The target is a DUF3168 domain-containing protein from Massilia.

Target sequence: MSTLIIRALLAGAADLGVPDSQILSGAPQATPAALPALYVAELDCVPEPGAGTRGDAALVTARVQVTAVSTGYDQTKTLLASVRRACNLQSGRIAGLDVVSVVREQTGPDVTDDAGAFRQSLDFGVTYYEAD

Starting minibinder sequence: SSEEEEVVSEELMDEYFERAVEVLEERAEESDGPISEKDLRFMIRILGKILRQFIRSAREDEVSLEEAKEFLPYLIKEAKDLVERYLQ

Folding the sequences together gives this model.
């Protein structure tokens, strides 16, 4: 599962400044009680066409969105920079999965939510072998 | 004349891609393993996808020079790893 890959990379980041209890799975719907927080959500997952399969595994590419939520505009920007540093251009055995690539994609617009918290997201393309 | 500023350009990325494909093909030829022409084309396509993802992000988010310089060794490593996975 692609979110496990991103969560493992985030958990390994010493300078992230977000405790694991505030790294949440799924798309944010409401401002979490404890800030700063990160949400990790799989937006899409598709198989790579024409793949040479390796027995019981298939190569897939997932689009994973990490959303930073904090009380400060600059804090949100700094947090996303740390997320990018932790996850971008990673590969290898991660979260027990064989990961070919993690490459950052789009950065979403920075916004203020209804509770006054600052939010911004960063997408990653995660290409890995999904075991059955 | 002014020194050409090294930025993330399509020409630089094409050069990176050609180097990575060369490494992939050399490793595949050296392997003596069961890597078919179809498998090789698939691996090359995956490298191209990684490159295009990087190019897209560089255009939208202003990738730093340091990040761009890190991309070449990353792409080379991916080329080798793609072949190595078929050899296991």
């Amino acid at each position: 599962m692609s979110t496990l890959i991103i969560r493992a990379l985030l958990a390994g980041a010493a300078d992230l400044g977000v405790p694991d209890s505030q790294i949440l799975s799924g798309a944010p719907q409401a401002t979490p009680a404890a800030l700063p927080a990160l949400y990790v959500a799989e937006l899409d997952c598709v198989p790579e066409p024409g793949a040479g399969t390796r027995g019981d595994a298939a190569l897939v590419t997932a689009r994973v969105q990490v959303t930073a939520v904090s009380t400060g505009y600059d804090q949100t920007k700094t947090l996303l920079a740390s997320v990018r540093r932790a996850c971008n251009l990673q590969s290898g055995r991660i979260a027990g999965l064989d990961v070919v690539s993690v490459v950052r994609e789009q950065t979403g617009p920075d916004v203020t939510d209804d509770a006054g918290a600052f939010r911004q997201s960063l997408d990653f393309g995660v290409t890995y072998y999904e075991a059955d | 004349s002014s020194e050409e500023e090294e930025v993330v350009s399509e020409e630089l990325m094409d050069e990176y891609f050609e180097r990575a494909v060369e490494v992939l093909e050399e490793r595949a030829e050296e392997s003596d393993g069961p890597i078919s022409e179809k498998d090789l084309r698939f691996m090359i396509r995956i490298l191209g996808k990684i490159l295009r993802q990087f190019i897209r992000s560089a255009r939208e988010d202003e990738v730093s020079l340091e990040e761009a310089k890190e991309f070449l060794p990353y792409l080379i490593k991916e080329a080798k790893d793609l072949v190595e996975r078929y050899l296991q």

Every structure here, and every rise, fall or lack of change in binding, is a computed estimate rather than a measurement.

We begin with I46M, in the binder's second helix, and computed binding stays about level. Isoleucine rests against the target's E48 and L59, and methionine reaches the same residues. A few contacts shift elsewhere, but this spot seems to accept either a branched or a flexible hydrophobic side chain. The starting design remains the parent.

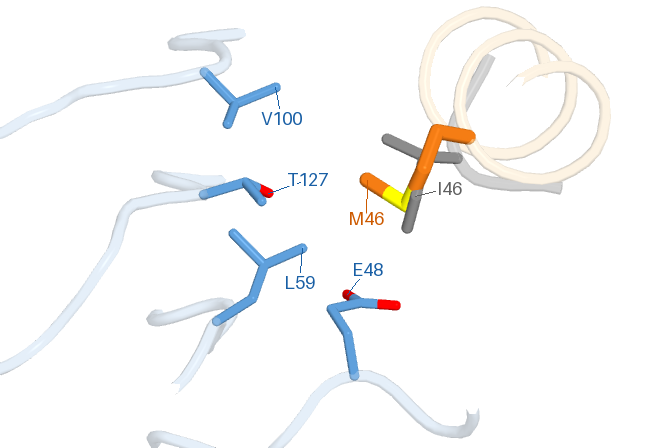
I46M near target E48, L59, V100 and T127, with the old side chain in gray, the new one in orange and target residues in blue. Only one of the repeated predictions is pictured each time, with dashes for its possible hydrogen bonds; the discussion ignores those that don't recur across predictions.

The next candidate, R45D/F71S, ranks far lower. In the parent, R45 of the second helix lies against target P49 and hydrogen-bonds to its backbone, while F71 of the third helix covers target L89. Aspartate cannot donate that bond, and serine offers leucine little surface. With no reliable placement of this candidate on the target, either loss could be responsible.

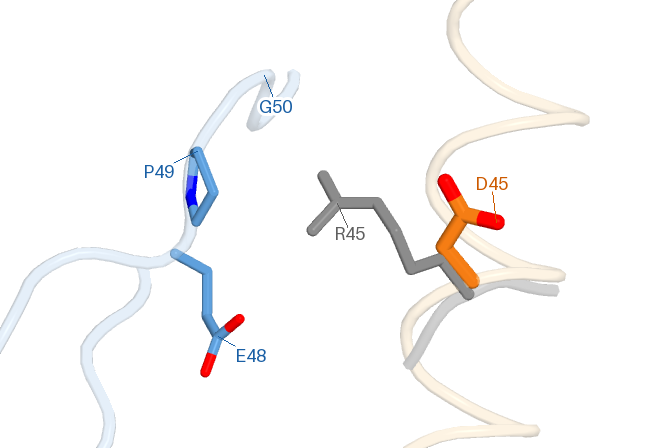
R45D, overlaid on the parent's pose, near target E48, P49 and G50.

With S57A/E78D, computed binding drops sharply. The binder's S57, in the second helix, sits against target R104 and E105, and its E78, in the third, hydrogen-bonds to target S91. One change removes a hydroxyl and the other shortens an acid. The modelled complex is too uncertain to show why such modest changes cost so much.

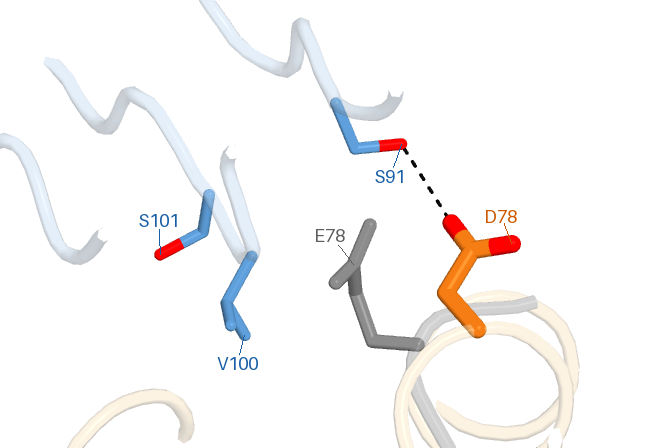
E78D beside target S91, V100 and S101.

Q53I/E67L is predicted to be very damaging. On the binder's second helix, Q53 lies over target V103 and hydrogen-bonds to E105. On its third, E67 hydrogen-bonds to target N88 and forms a salt bridge with R104. Hydrocarbon side chains can make none of these polar links, which plausibly explains why no convincing complex emerges, though the two effects cannot be separated.

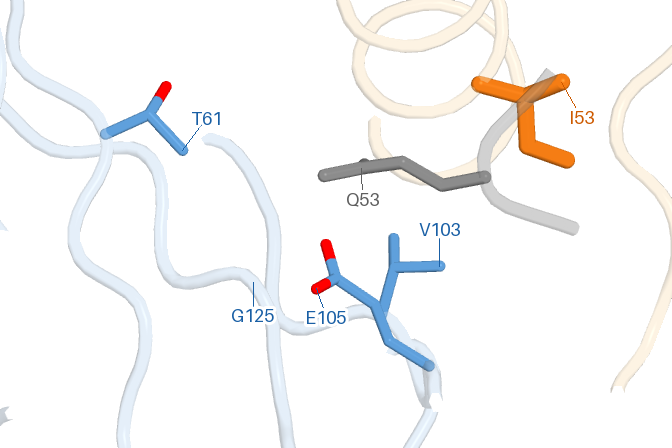
Q53I among target T61, V103, E105 and G125.

Now a single change, Y74S, and computed binding goes down steeply. From the binder's third helix, the tyrosine spreads across target L89, Q90 and S101 and hydrogen-bonds to the backbone of Q90 and V102. Serine keeps a hydroxyl but has neither the ring nor the reach. The candidate finds no dependable pose, suggesting that this tyrosine is an anchor.

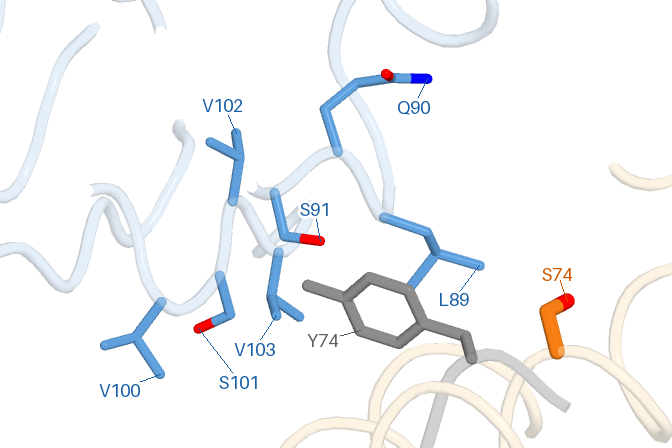
Y74S with target L89, Q90, S91 and V100 through V103.

K49E/F54Y, both in the binder's second helix, ranks far below the parent. K49 forms a salt bridge with target E48 and also leans on T61, whereas F54 only grazes target V103. The charge reversal would set acid against acid, a likely source of trouble. But the docking is uncertain, and the added tyrosine hydroxyl may also contribute.

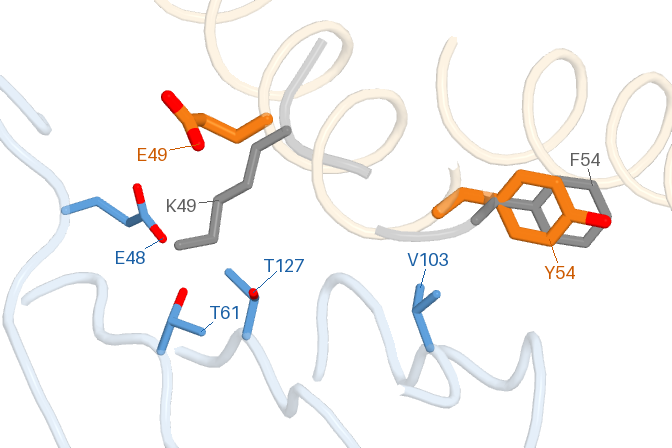
K49E and F54Y with target E48, T61, V103 and T127.

For R85K, the prediction is a large loss of binding. This arginine in the binder's third helix forms a salt bridge with target D98, rests against Y129 and R54, and makes a backbone hydrogen bond with R54 despite their like charges. Lysine keeps the charge, yet the binder is no longer placed with any certainty. Arginine's longer reach and flat, bond-rich tip probably matter here.

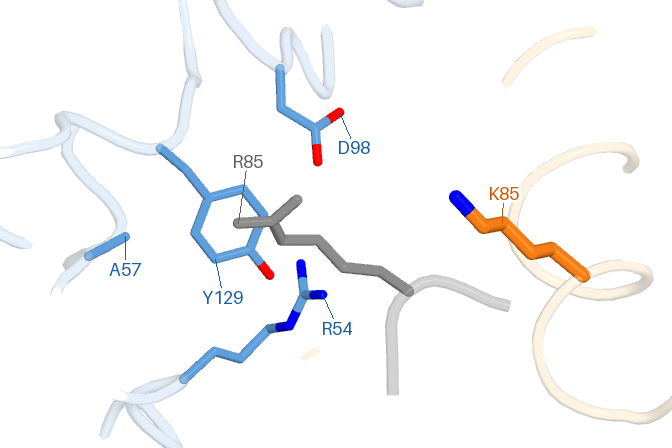
R85K, superimposed on the parent's pose, near target R54, A57, D98 and Y129.

Q53H/F71W also sends computed binding far down. Histidine replaces the binder's flexible glutamine at target V103 and E105 with a rigid ring, and tryptophan enlarges the aromatic group facing target L89. Either could be a poor fit, but there is no trustworthy pose in which to check.

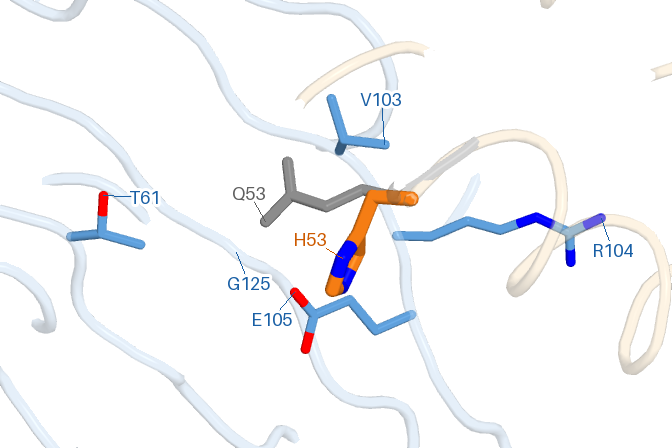
Q53H, laid onto the parent's pose, near target V103, R104 and E105.

The candidate E60Q/P73E ranks higher. Binder position 60, at the end of the second helix, just brushes target Q106 as either residue, and position 73 has no lasting target contact. Elsewhere, binder E67 gains a salt bridge with target R84, while S57 loses touch with target R104 and R85 with target Y129. Removing a proline from the third helix may steady it, though neither change is tested alone. This becomes the parent.

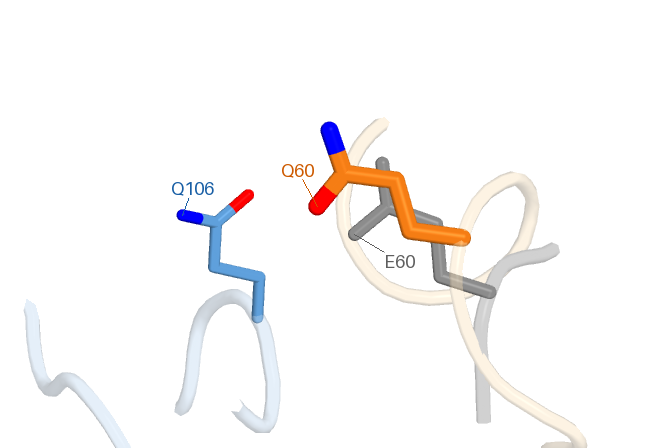
E60Q next to target Q106.

On that parent, F42I/E67R is predicted to do severe damage. F42, in the binder's second helix, covers target L59 and the loop residues G50, A51 and G52, and isoleucine is a smaller cover. Binder E67 pairs with target R84 and R104, so an arginine there would face positive charges. Both are reasonable suspects, and the model settles on no clear complex.

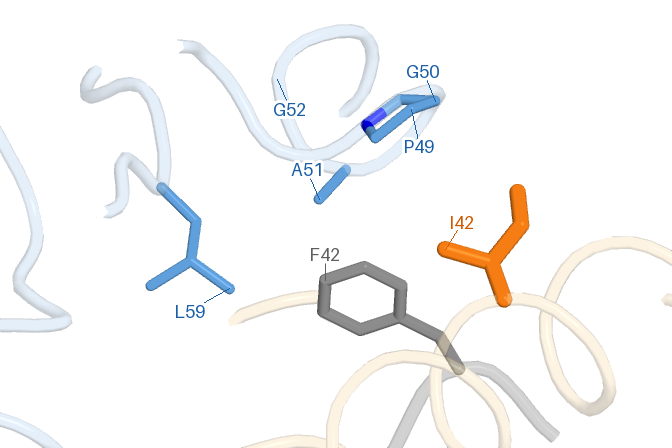
F42I beside target L59 and the loop from P49 to G52.

Q53R/F71V ranks much lower. The binder's new arginine still lies on target V103, reaches G125 and turns the hydrogen bond with E105 into a salt bridge. Valine still touches target L89, although binder K49 slips off target T61. These contacts hardly explain so large a fall, and they show that a new salt bridge does not guarantee a better candidate.

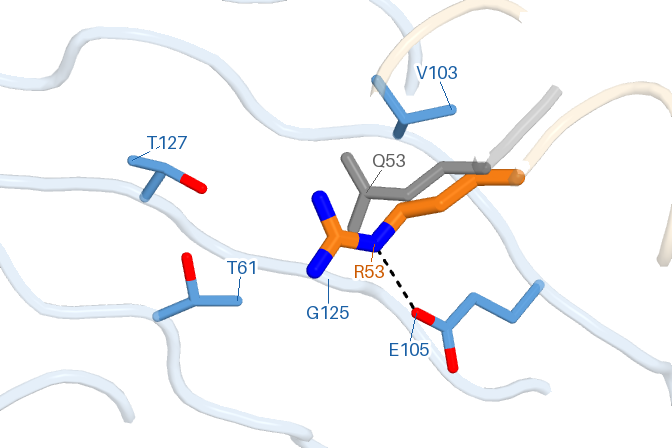
Q53R among target V103, E105, G125 and T127.

With K49I alone, computed binding goes down. Isoleucine still touches target E48 but gives up the salt bridge and the contact with T61. Binder Q53 trades its bond to target E105 for bonds to S101, T127 and the G125 backbone, while binder F71 and K77 lose their holds on target L89 and S91. Together with the earlier glutamate candidate, this suggests that position 49 needs its positive charge.

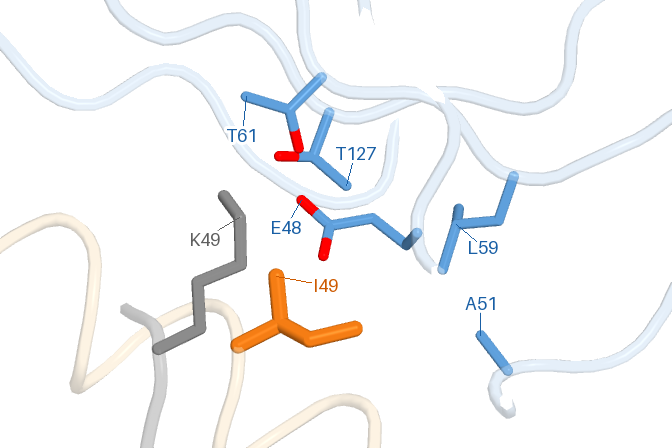
K49I near target E48, L59 and T61.

F54R/Q60S is predicted to be highly damaging. In the parent, these second-helix residues only skim the target, at V103 and Q106 respectively, so lost contacts explain little. Putting a charge in place of phenylalanine might disturb the binder's own packing, but without a credible pose that remains a guess.

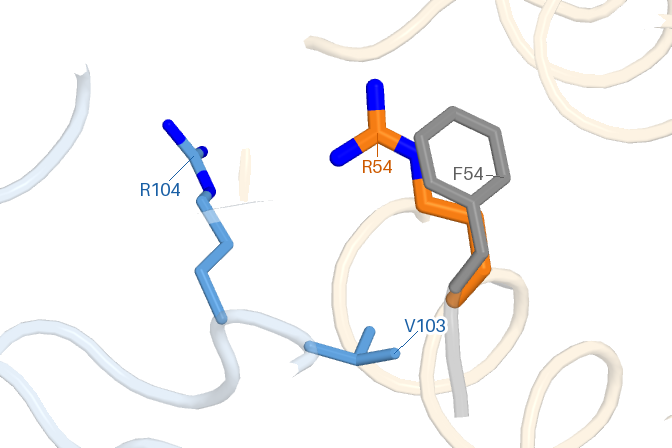
F54R near target V103 and R104.

Next is E78V, and computed binding goes up. This third-helix position gives up its hydrogen bond to target S91 and now lightly touches V100. Further along, binder R85 gains a salt bridge with target D98 and contact with Y129, and binder Y86 makes a backbone hydrogen bond with target R54. Binder K49 leaves target T61, and E67 loses its bridge to target R84. Perhaps an uncharged side chain beside V100 lets the end of the helix settle better. We carry E78V forward.

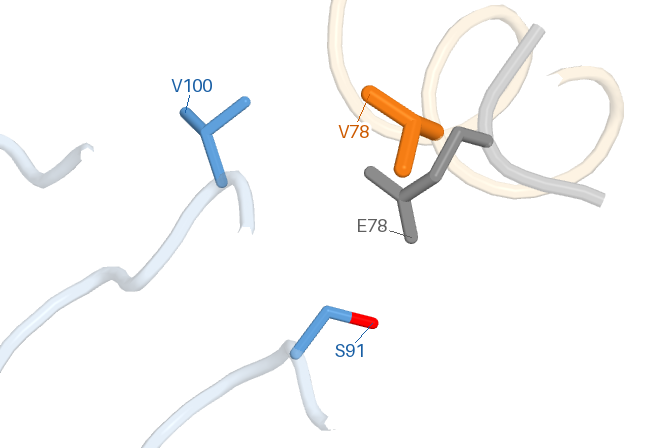
E78V beside target S91 and V100.

D32P, in the loop before the binder's second helix, ranks far lower. The aspartate has no persistent contact with the target, yet the proline version cannot be docked convincingly. The cause may lie within the binder, since proline restricts the backbone and could reshape this loop.

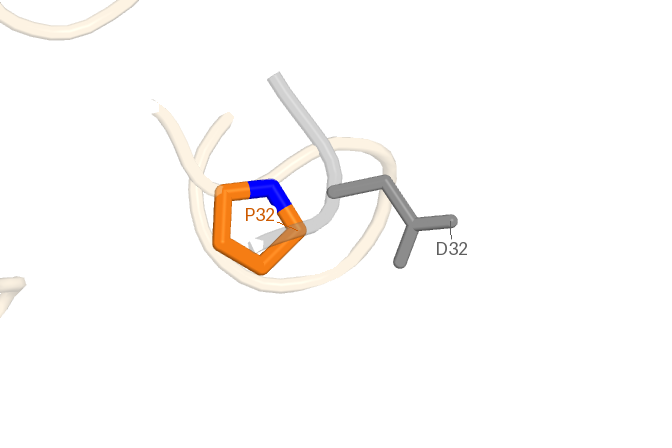
D32P, overlaid on the parent's pose, with no target residue close enough to be drawn.

P34L/L65Q is predicted to be advantageous. P34, in that same binder loop, marginally touches target R54, and leucine has no steady contact at all. Position 65, in the third helix, makes none before or after. The interface therefore offers no explanation, and the benefit may come from the binder's own structure. Both changes pass into the new parent.

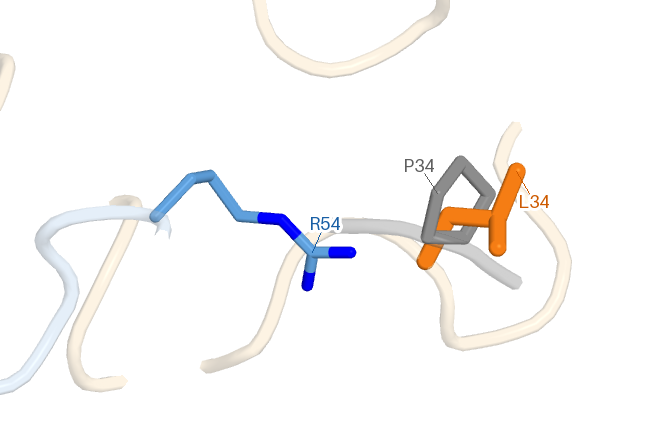
P34L near target R54.

Computed binding falls with M13L/Y74F. Position 13, in the binder's first helix, stays clear of the target. At 74, phenylalanine keeps the contacts with target L89, Q90 and S101 and adds S91 and V103, but the hydrogen bonds to the Q90 and V102 backbone disappear. Binder K49 regains target T61, and Q60 bonds to the backbone of target T107. The missing hydroxyl is the likelier cause, though M13L may contribute.

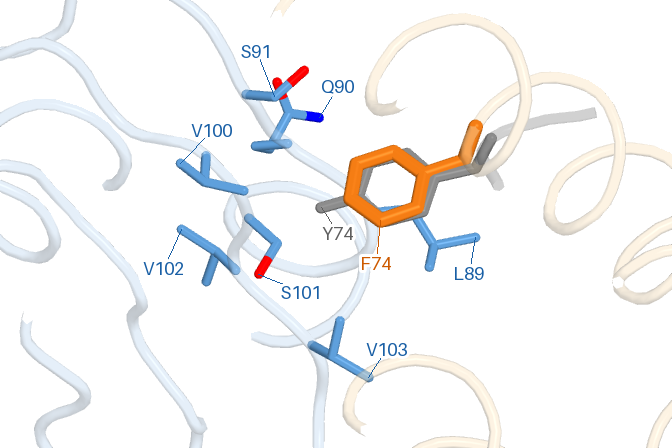
Y74F with target L89, Q90, S91 and V100 through V103.

F71L/Y74F likewise ranks below the parent. Binder position 74 again keeps its packing and loses its bonds to the target backbone, while leucine at 71 scarcely reaches target L89. The same K49 and Q60 contacts appear, and binder E62 loses a backbone hydrogen bond with target R104. Y74F is never tested alone, but both declines fit a role for the tyrosine hydroxyl.

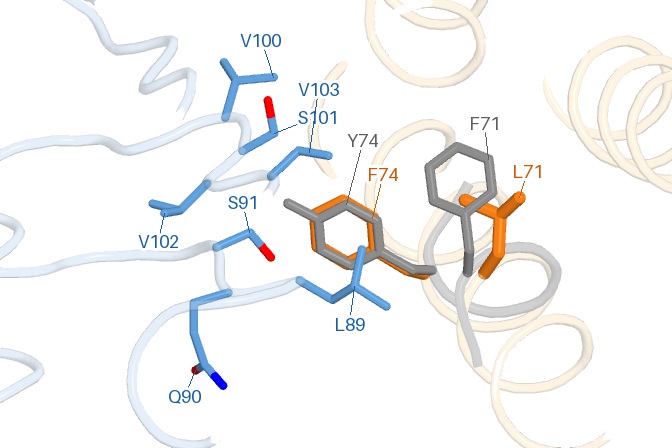
Y74F and F71L with target L89, Q90, S101 and V102.

R56K is predicted to be tolerated, leaving the ranking essentially unchanged. Neither residue at this spot in the binder's second helix holds a contact with the target. The swap that is so costly at binder position 85 thus seems harmless where the arginine has no target partner. The parent stays as it is.

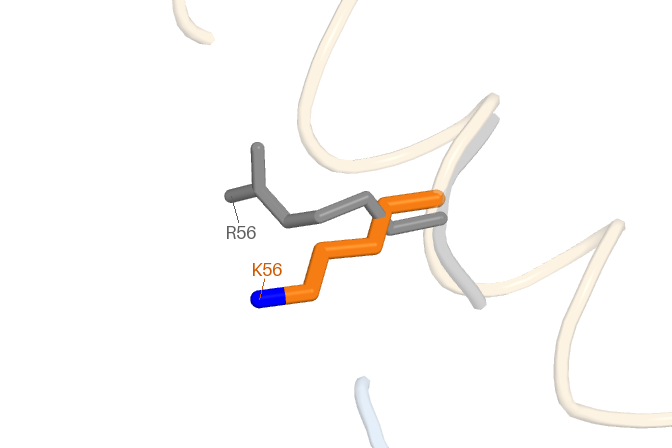
R56K, with no target residue near enough to be shown.

The best design overall carries P34L/E60Q/L65Q/P73E/E78V. It ranks far above the start, and its interface is predicted with confidence.

Final sequence: SSEEEEVVSEELMDEYFERAVEVLEERAEESDGLISEKDLRFMIRILGKILRQFIRSARQDEVSQEEAKEFLEYLIKVAKDLVERYLQ

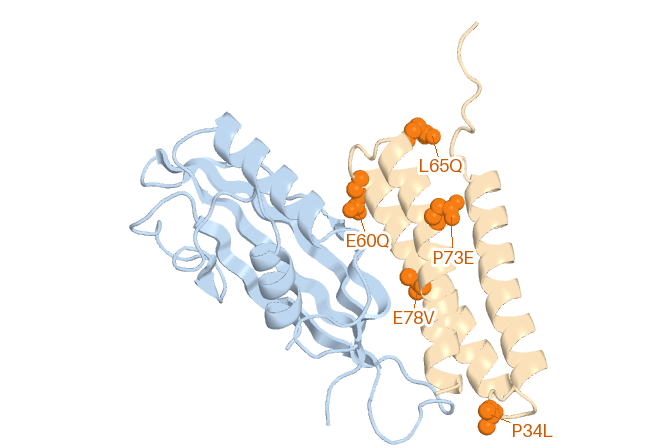
The final complex, with the target in pale blue, the binder in pale orange and the side chains that differ from the start as orange spheres.

So what does this target want? The predictions favor two helices lying across its strands and neighboring loops. On the binder's third helix, the clearest preferences are tyrosine at 74, combining ring packing with bonds to the target's Q90 and V102 backbone, and arginine at 85, against target D98 and Y129. Valine is preferred to glutamate at 78, near target V100. An acid at 67, facing target N88 and R104, and phenylalanine at 71, on target L89, look worth keeping, although they are only changed in pairs.

On the second helix, the predictions favor a positive residue at 49 for target E48, and isoleucine or methionine at 46 for target L59. Paired changes argue more tentatively for keeping binder F42 and R45 at the target loop around P49, Q53 at target V103 and E105, and F54 beside V103. In the following binder loop, D61, never varied, links target R104 and T107.

The models argue against placing like charges opposite target E48 or R104, stripping the ring or hydroxyl from binder Y74, shortening R85 to lysine, or putting proline at binder position 32. The predicted gains all come from the margins of the interface or away from it, with its central side chains left in place.